# Side-chain swaps in a nanobody modelled against a cassava CCR4-NOT subunit

The target was CCR4-NOT transcription complex subunit 9-like from Manihot esculenta.

Target sequence: MHHESLRRSSLVVLEALVKVDDAKVIGFFLKYDMITSFLNCMEFGGALSRTTATFIVHRILLNKDVLSHCDQAGRFLDILRRLELMINKLAKDGSLAEDTRKQLLKQIILCYHRLSENPSAYAKLRNRLPKELRDSSFTDILHVNFKGFTFTVRV

Starting nanobody, numbered sequentially like the target: QVQLQESGGGLVQAGGSLRLSCAASGRTDSIGAMGWFRQAPGKEREFVAAIGLIGGSTKYVDSVKGRFTISRDNSKNTVYLEMNSLKPEDTAVYYCGASFFFHLGEDDLDNVNYWGQGTQVTVSS

Predicted complex (target, then binder):
């Protein structure tokens, strides 16, 4: 019984669905509270699963109904906490291939950027930006301006 | 690190066929999809076809549907592009690409993580 294998199979389908950018798909995710499941995959999955789950979270955060739902449900602090834990782990994890590390970091930064565009999320974010994004932990792959939340991922 | 090696390109007359191969080596356990892109002189690189390495789903650009078939061997380390009914407009350098994502398509040029060196396909009239 392989939890990661089942996780990957589910994420294959879900990645394809979010790329369609369909309001019915978003409605389904909200109705069944799938955001919690994506957050768990982001934090606890294997490298491909974490990358795809983070991509999915970023894509659904582009939808303003998802942002409104997260605000009303008090989810922004939980999302920010998980992103911070992922950054901390990524800074210290030597087991990932460098290109995998870069791809995951890119998706995390896109989530931070999108959250910074929402006033309620920004209020919680501006004092919680992880120190690894402000120090030299990722200077070889990241350019950070955290007054304006400007991020650059090196190629 | 993943390295991609294309082979199978060449010169063929219109209506002919070619089979491209792309072998992946290195840390291939991190790859979710592989595919083919092409670049004609003076044009941008464009998506041709892709196959997911989990589940085997395929995608094709409309201009090659029914003429090209993407497949993989029993391992997920090699993909093939069977190109039939070739036309002069298919002339391009064909690049193999591999992605951490499970799907590749027309809007995913920036989501390709590894590229091969390219193989020339020339279709004469």
């Amino acid at each position: 019984m392989h939890h990661e294998s089942l996780r990957r199979s589910s994420l294959v389908v879900l990645e394809a669905l979010v790329k369609v950018d369909d309001a019915k798909v978003i409605g389904f995710f909200l109705k069944y509270d799938m955001i919690t499941s994506f957050l768990n995959c982001m934090e606890f999955g294997g490298a491909l699963s974490r990358t795809t789950a983070t991509f999915i979270v970023h894509r659904i955060l582009l939808n303003k109904d998802v942002l409104s739902h997260c605000d009303q449900a008090g989810r922004f602090l939980d999302i920010l906490r998980r992103l911070e834990l992922m950054i901390n782990k990524l800074a210290k994890d030597g087991s990932l291939a460098e290109d995998t590390r870069k791809q995951l970091l890119k998706q995390i930064i896109l989530c931070y950027h999108r959250l910074s565009e929402n006033p309620s999320a920004y209020a919680k974010l501006r004092n919680r930006l992880p120190k690894e994004l402000r120090d030299s932990s990722f200077t070889d792959i990241l350019h950070v301006n955290f007054k304006g939340f400007t991020f650059t991922v090196r190629v | 690190q993943v390295q991609l090696q294309e082979s199978g390109g060449g010169l063929v007359q219109a209506g002919g066929s070619l089979r491209l191969s792309c072998a992946a080596s290195g840390r291939t356990d991190s790859i979710g999809a592989m595919g083919w892109f092409r670049q004609a002189p003076g044009k941008e690189r464009e998506f041709v076809a892709a196959i997911g390495l989990i589940g085997g789903s395929t995608k094709y650009v409309d201009s090659v549907k029914g003429r090209f078939t993407i497949s993989r061997d029993n391992s997920k380390n090699t993909v093939y592009l069977e190109m039939n009914s070739l036309k002069p407009e298919d002339t391009a350098v064909y690049y193999c690409g591999a992605s951490f994502f499970f799907h590749l398509g027309e809007d995913d040029l920036d989501n390709v993580n590894y590229w091969g060196q390219g193989t020339q396909v020339t279709v004469s009239s």

All structures and effects were computed, and none was confirmed by experiment.

## 1. Mutant H103Q

The binder's His103, in CDR3, hydrogen-bonded to the backbone of target Val12, packed against Glu15 and Ala16, and bonded through its own backbone to Glu15 and Lys19. Carrying H103Q, the binder was predicted to be impaired, and the starting design remained the current lead. No reliable pose emerged. Glutamine can form hydrogen bonds but perhaps could not replace the ring's packing.

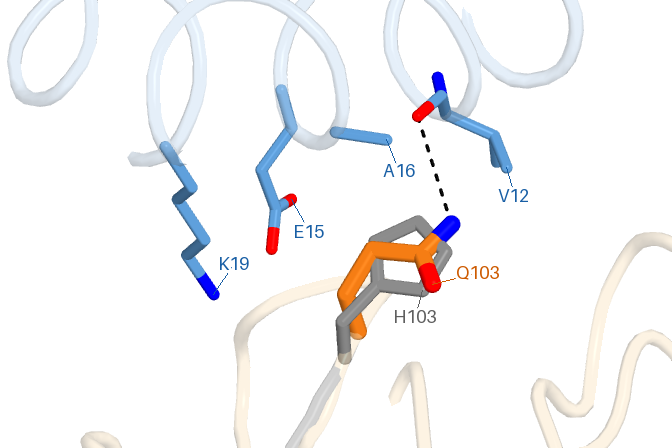
H103Q beside target Val12, Glu15, Ala16 and Lys19, with the old side chain gray, the new one orange and target residues blue. These views use one predicted model apiece and draw its polar contacts as dashes; the text counts only contacts that most of the models share.

## 2. Mutant D110Y, N111L

In CDR3, Asp110 only grazed target Lys106, and Asn111 had no lasting partner. When D110Y and N111L were introduced, the modelled complex was tighter, and this mutant became the current lead. Tyr110 packed against target Leu110 and made a backbone hydrogen bond to Lys106, while Leu111 lay on target Phe55. Covering these hydrophobic residues probably outweighed contacts lost by the binder's Phe102 and Asn113, although neither swap could be credited alone.

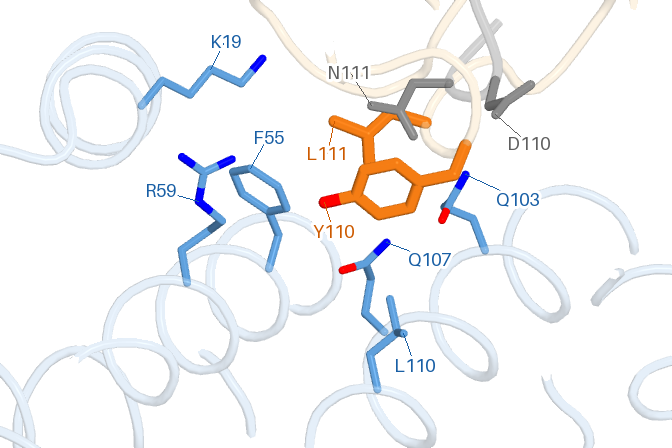
D110Y and N111L near target Phe55, Gln103, Gln107 and Leu110.

## 3. Mutant F101H

The CDR3 residue Phe101 sat among target Glu15, Thr51, Thr52, Phe55, Gln103 and Gln107. The F101H swap seemed to hurt predicted binding severely and was dropped. The mutant had no dependable pose, suggesting that a smaller, more polar ring could not fill this site between helices.

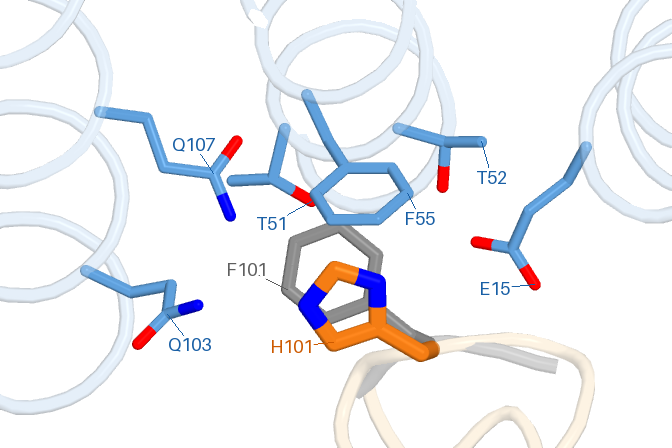
F101H among target Glu15, Thr51, Thr52, Phe55, Gln103 and Gln107.

## 4. Mutant Y114N

Tyr114, at the end of CDR3, both packed against and hydrogen-bonded to target Asp99. With Y114N, the binder was expected to bind more avidly, and the swap was carried forward. Asn114 kept the hydrogen bond without the packing. Elsewhere, the binder's His103 traded its bond to Val12 for one to Glu15, and Asn113 settled against target Gln103. The ring was apparently dispensable, but these shifts did not clearly explain the gain.

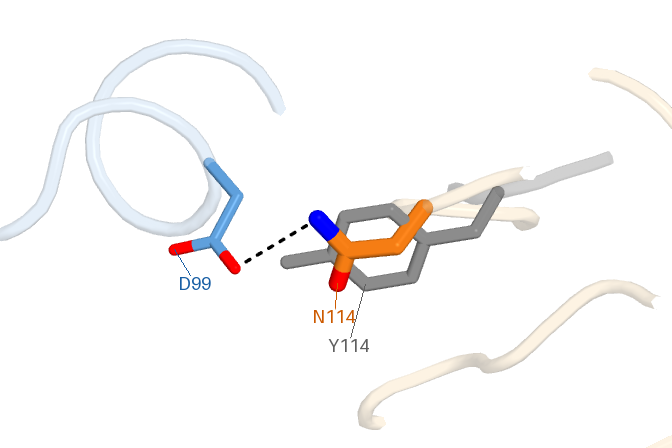
Y114N beside target Asp99.

## 5. Mutant F102Y

Phe102 in CDR3 rested on target Val12 and Glu15, with a backbone hydrogen bond to the latter. The F102Y mutant, modelled in complex, was seemingly no different as a binder, so the current lead stood. Tyrosine preserved these contacts and added a hydrogen bond to target Arg8, which may have repaid little more than the cost of displacing water.

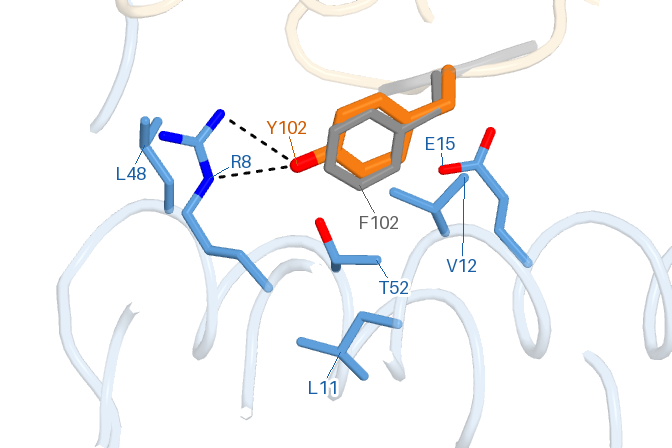
F102Y near target Arg8, Leu11, Val12 and Glu15.

## 6. Mutant R27K, F102R

Arg27 in CDR1 formed a salt bridge with target Asp99 and a hydrogen bond to Thr100, while Phe102 lay on Val12 and Glu15. After R27K and F102R, the predicted affinity was far lower, and both were discarded. No convincing complex was found. A positive charge near target Arg8 and a hydrophobic patch was a plausible cause, but the lysine could also have contributed.

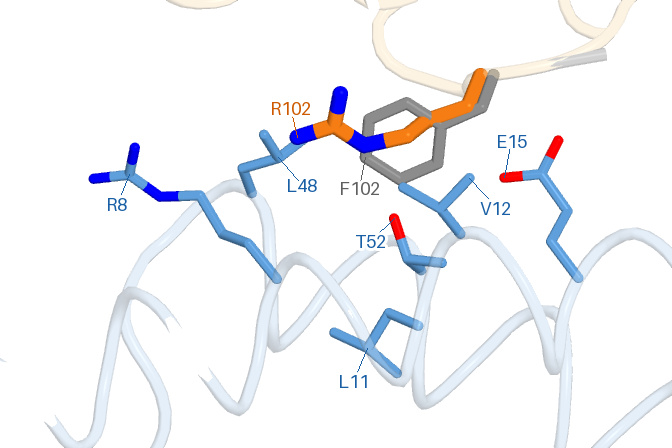
F102R, laid onto the earlier design's pose, near target Arg8, Leu11, Val12 and Glu15.

## 7. Mutant Y110D

The binder's Tyr110 covered target Leu110 and bonded through its backbone to Lys106. Carrying Y110D, which restored the starting residue, the binder was predicted to be greatly impaired, and tyrosine was kept. The pose became uncertain. This single swap showed that Tyr110 mattered in the current lead, probably because a short, charged side chain could not cover the leucine.

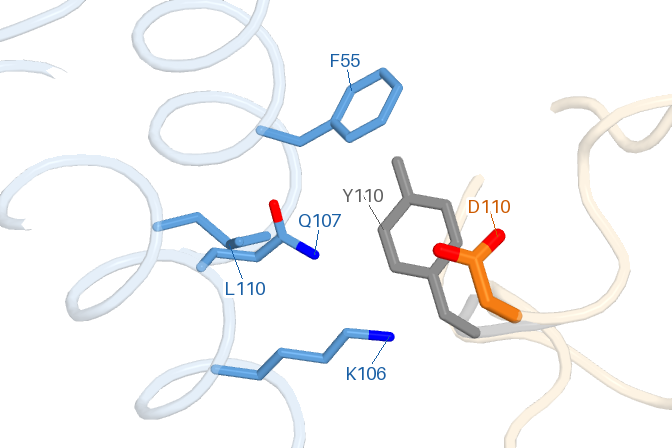
Y110D near target Phe55, Lys106, Gln107 and Leu110.

## 8. Mutant F102E

The ring of Phe102 lay against target Val12 and Glu15. When F102E was introduced, the computed complex was weaker, and the current lead was retained. Glu102 kept the Val12 contact and the backbone bond but no longer packed against Glu15, and the binder's His103 lost its side-chain bond to that residue. Repulsion between the glutamates and the missing ring were likely reasons.

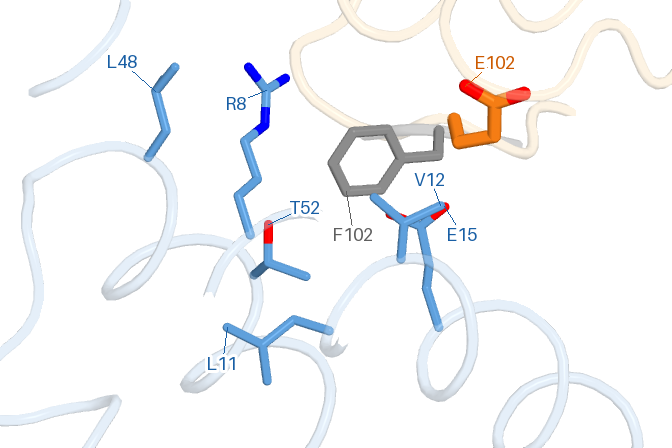
F102E near target Arg8, Leu11, Val12 and Glu15.

## 9. Mutant A33S

Ala33 in CDR1 had no persistent contact with the target. The A33S swap seemed to do nothing to predicted binding and was not adopted. Serine also stayed clear of the target, and the binder's His103 merely moved its hydrogen bond from Glu15 back to Val12.

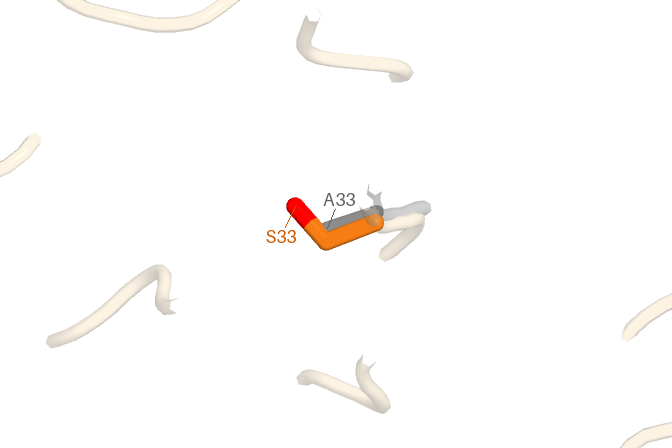
A33S, with no target residue close enough to be drawn.

## 10. Mutant G55S, F100H, F102Y

Gly55 in CDR2 had no stable partner. In CDR3, Phe100 packed against target Leu48, Asp99, Thr100 and Gln103, and Phe102 against Val12 and Glu15. With G55S, F100H and F102Y, the binder was expected to bind more avidly, and this mutant became the current lead.

Ser55 remained off the interface. His100 kept the packing on Leu48 and Thr100 and added a hydrogen bond to the threonine, while Tyr102 bonded to Arg8 and reached Leu11. The binder's Asn113 also gained a bond to the Asp99 backbone. A polar ring plausibly suited the partly polar site around His100, and F102Y alone had been neutral, but the source of the gain was not isolated.

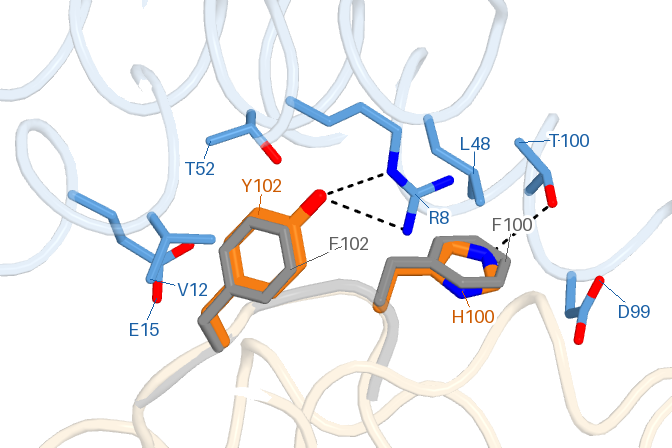
F100H and F102Y near target Arg8, Val12, Glu15, Leu48, Asp99 and Thr100.

## 11. Mutant A33S

In the current lead, the binder's Ala33 still lay away from the target. Modelled in this background, the A33S mutant was seemingly no different as a binder and was set aside. Serine again found no partner, consistent with a position outside the interface.

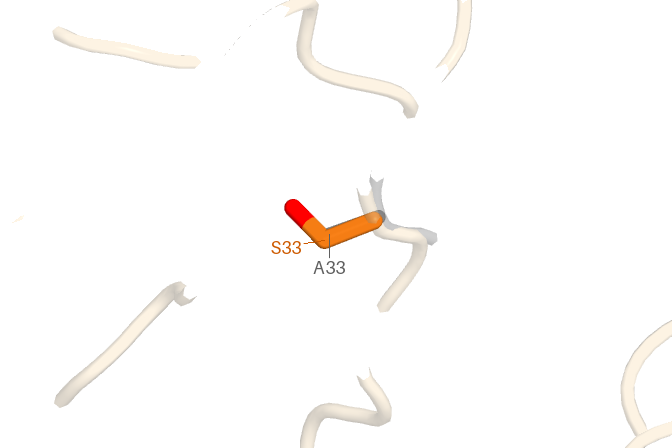
The A33S swap, with no target residue within drawing range.

## 12. Mutant V112L, N113L

In CDR3, Val112 brushed target Gln103, while Asn113 packed against it and hydrogen-bonded to the Asp99 backbone. After V112L and N113L, the computed affinity was much lower, and neither was kept. Leu112 made no lasting contact, Leu113 only leaned on Asp99, and Tyr110 came off target Leu110. The lost hydrogen bond or a shift of the loop could have been responsible.

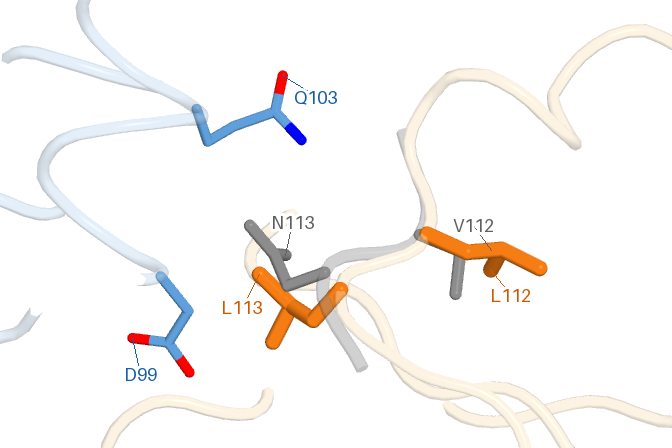
V112L and N113L near target Asp99 and Gln103.

## 13. Mutant H100F, H103L, Y110D

The binder's His100 engaged target Leu48 and Thr100, His103 packed against Val12 and Ala16, and Tyr110 covered Leu110. Carrying H100F, H103L and Y110D, the binder was predicted to be severely impaired, leaving the current lead in place. Phe100 lacked the bond to Thr100, Asp110 scarcely reached Lys106, and Tyr102 lost its bond to Arg8. Leu103 retained the backbone bonds to Glu15 and Lys19. Y110D, already damaging alone, was the likeliest contributor.

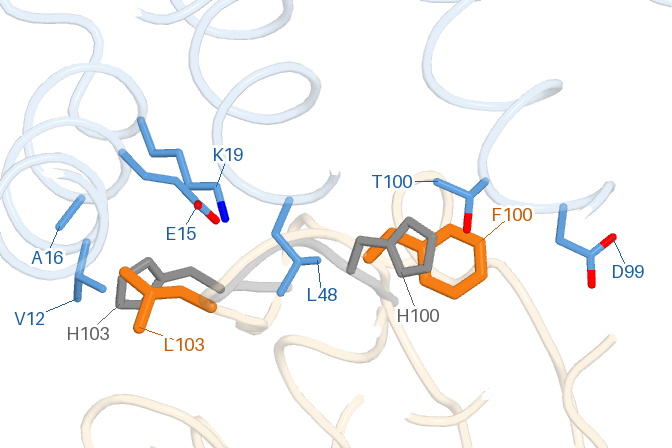
H100F and H103L near target Val12, Glu15, Ala16, Lys19, Leu48, Asp99 and Thr100.

## 14. Mutant D108P, Y110W

Asp108 in CDR3 formed a salt bridge with target Lys19, and Tyr110 contacted Lys106 and Leu110. When D108P and Y110W were introduced, the predicted complex was far weaker, and both were rejected. No trustworthy pose remained. Proline removed the charge and may have distorted the loop, while tryptophan may have been too bulky.

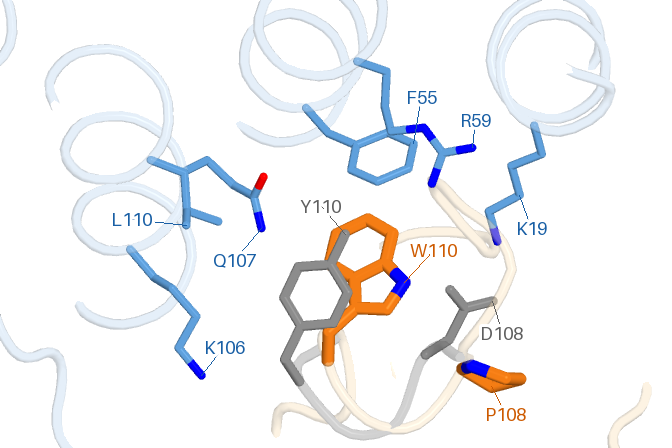
D108P and Y110W, laid onto the earlier design's pose, near target Lys19, Phe55, Lys106 and Leu110.

## 15. Mutant H103L, V112Y, N114R

The binder's His103 lay on target Val12 and Ala16, while Val112 and Asn114 by now only skimmed Gln103 and Asp99, respectively. Together, H103L, V112Y and N114R seemed to hurt predicted binding badly and were not retained. Arg114 gained a salt bridge to Asp99, and Tyr112 remained marginal. Leu103 lost Val12, however, while Phe101 lost Thr52 and Tyr102 lost Leu11. Looser packing along this stretch probably outweighed the new charge pair.

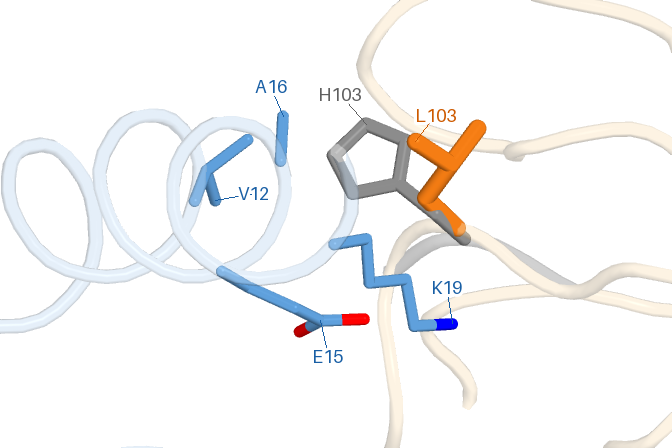
H103L beside target Val12, Glu15, Ala16 and Lys19.

## What the predictions favored

The best design was mutant 10, which carried G55S, F100H, F102Y, D110Y, N111L and Y114N. It had a confidently modelled interface and was predicted to bind far better than the starting nanobody.

Final sequence: QVQLQESGGGLVQAGGSLRLSCAASGRTDSIGAMGWFRQAPGKEREFVAAIGLISGSTKYVDSVKGRFTISRDNSKNTVYLEMNSLKPEDTAVYYCGASHFYHLGEDDLYLVNNWGQGTQVTVSS

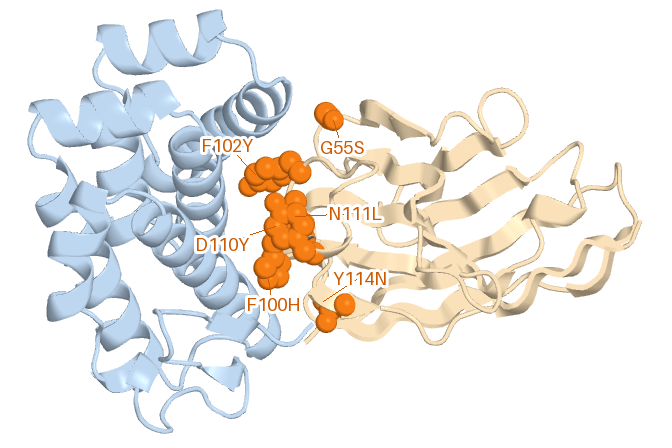
The whole final complex, with the target pale blue, the binder pale orange and side chains that differ from the start as orange spheres.

The predictions favored a CDR3 that laid rings across the target's helices. Single swaps supported phenylalanine at binder position 101, phenylalanine or tyrosine at 102, histidine at 103, and tyrosine at 110 over target Leu110. At 114, asparagine was preferred to tyrosine. Less direct evidence supported His100 beside target Thr100, Leu111 on Phe55, Asp108 paired with Lys19, and Asn113 bonded to the Asp99 backbone.

The models disfavored histidine at binder position 101, glutamate at 102, glutamine at 103 and aspartate at 110. Arg102, Leu103, Pro108, Trp110, larger residues at 112, Leu113 and Arg114 fared poorly only in combinations, so they warranted caution without individual blame. Overall, the modelled target called for uncharged rings on its hydrophobic patches, with polar partners around them.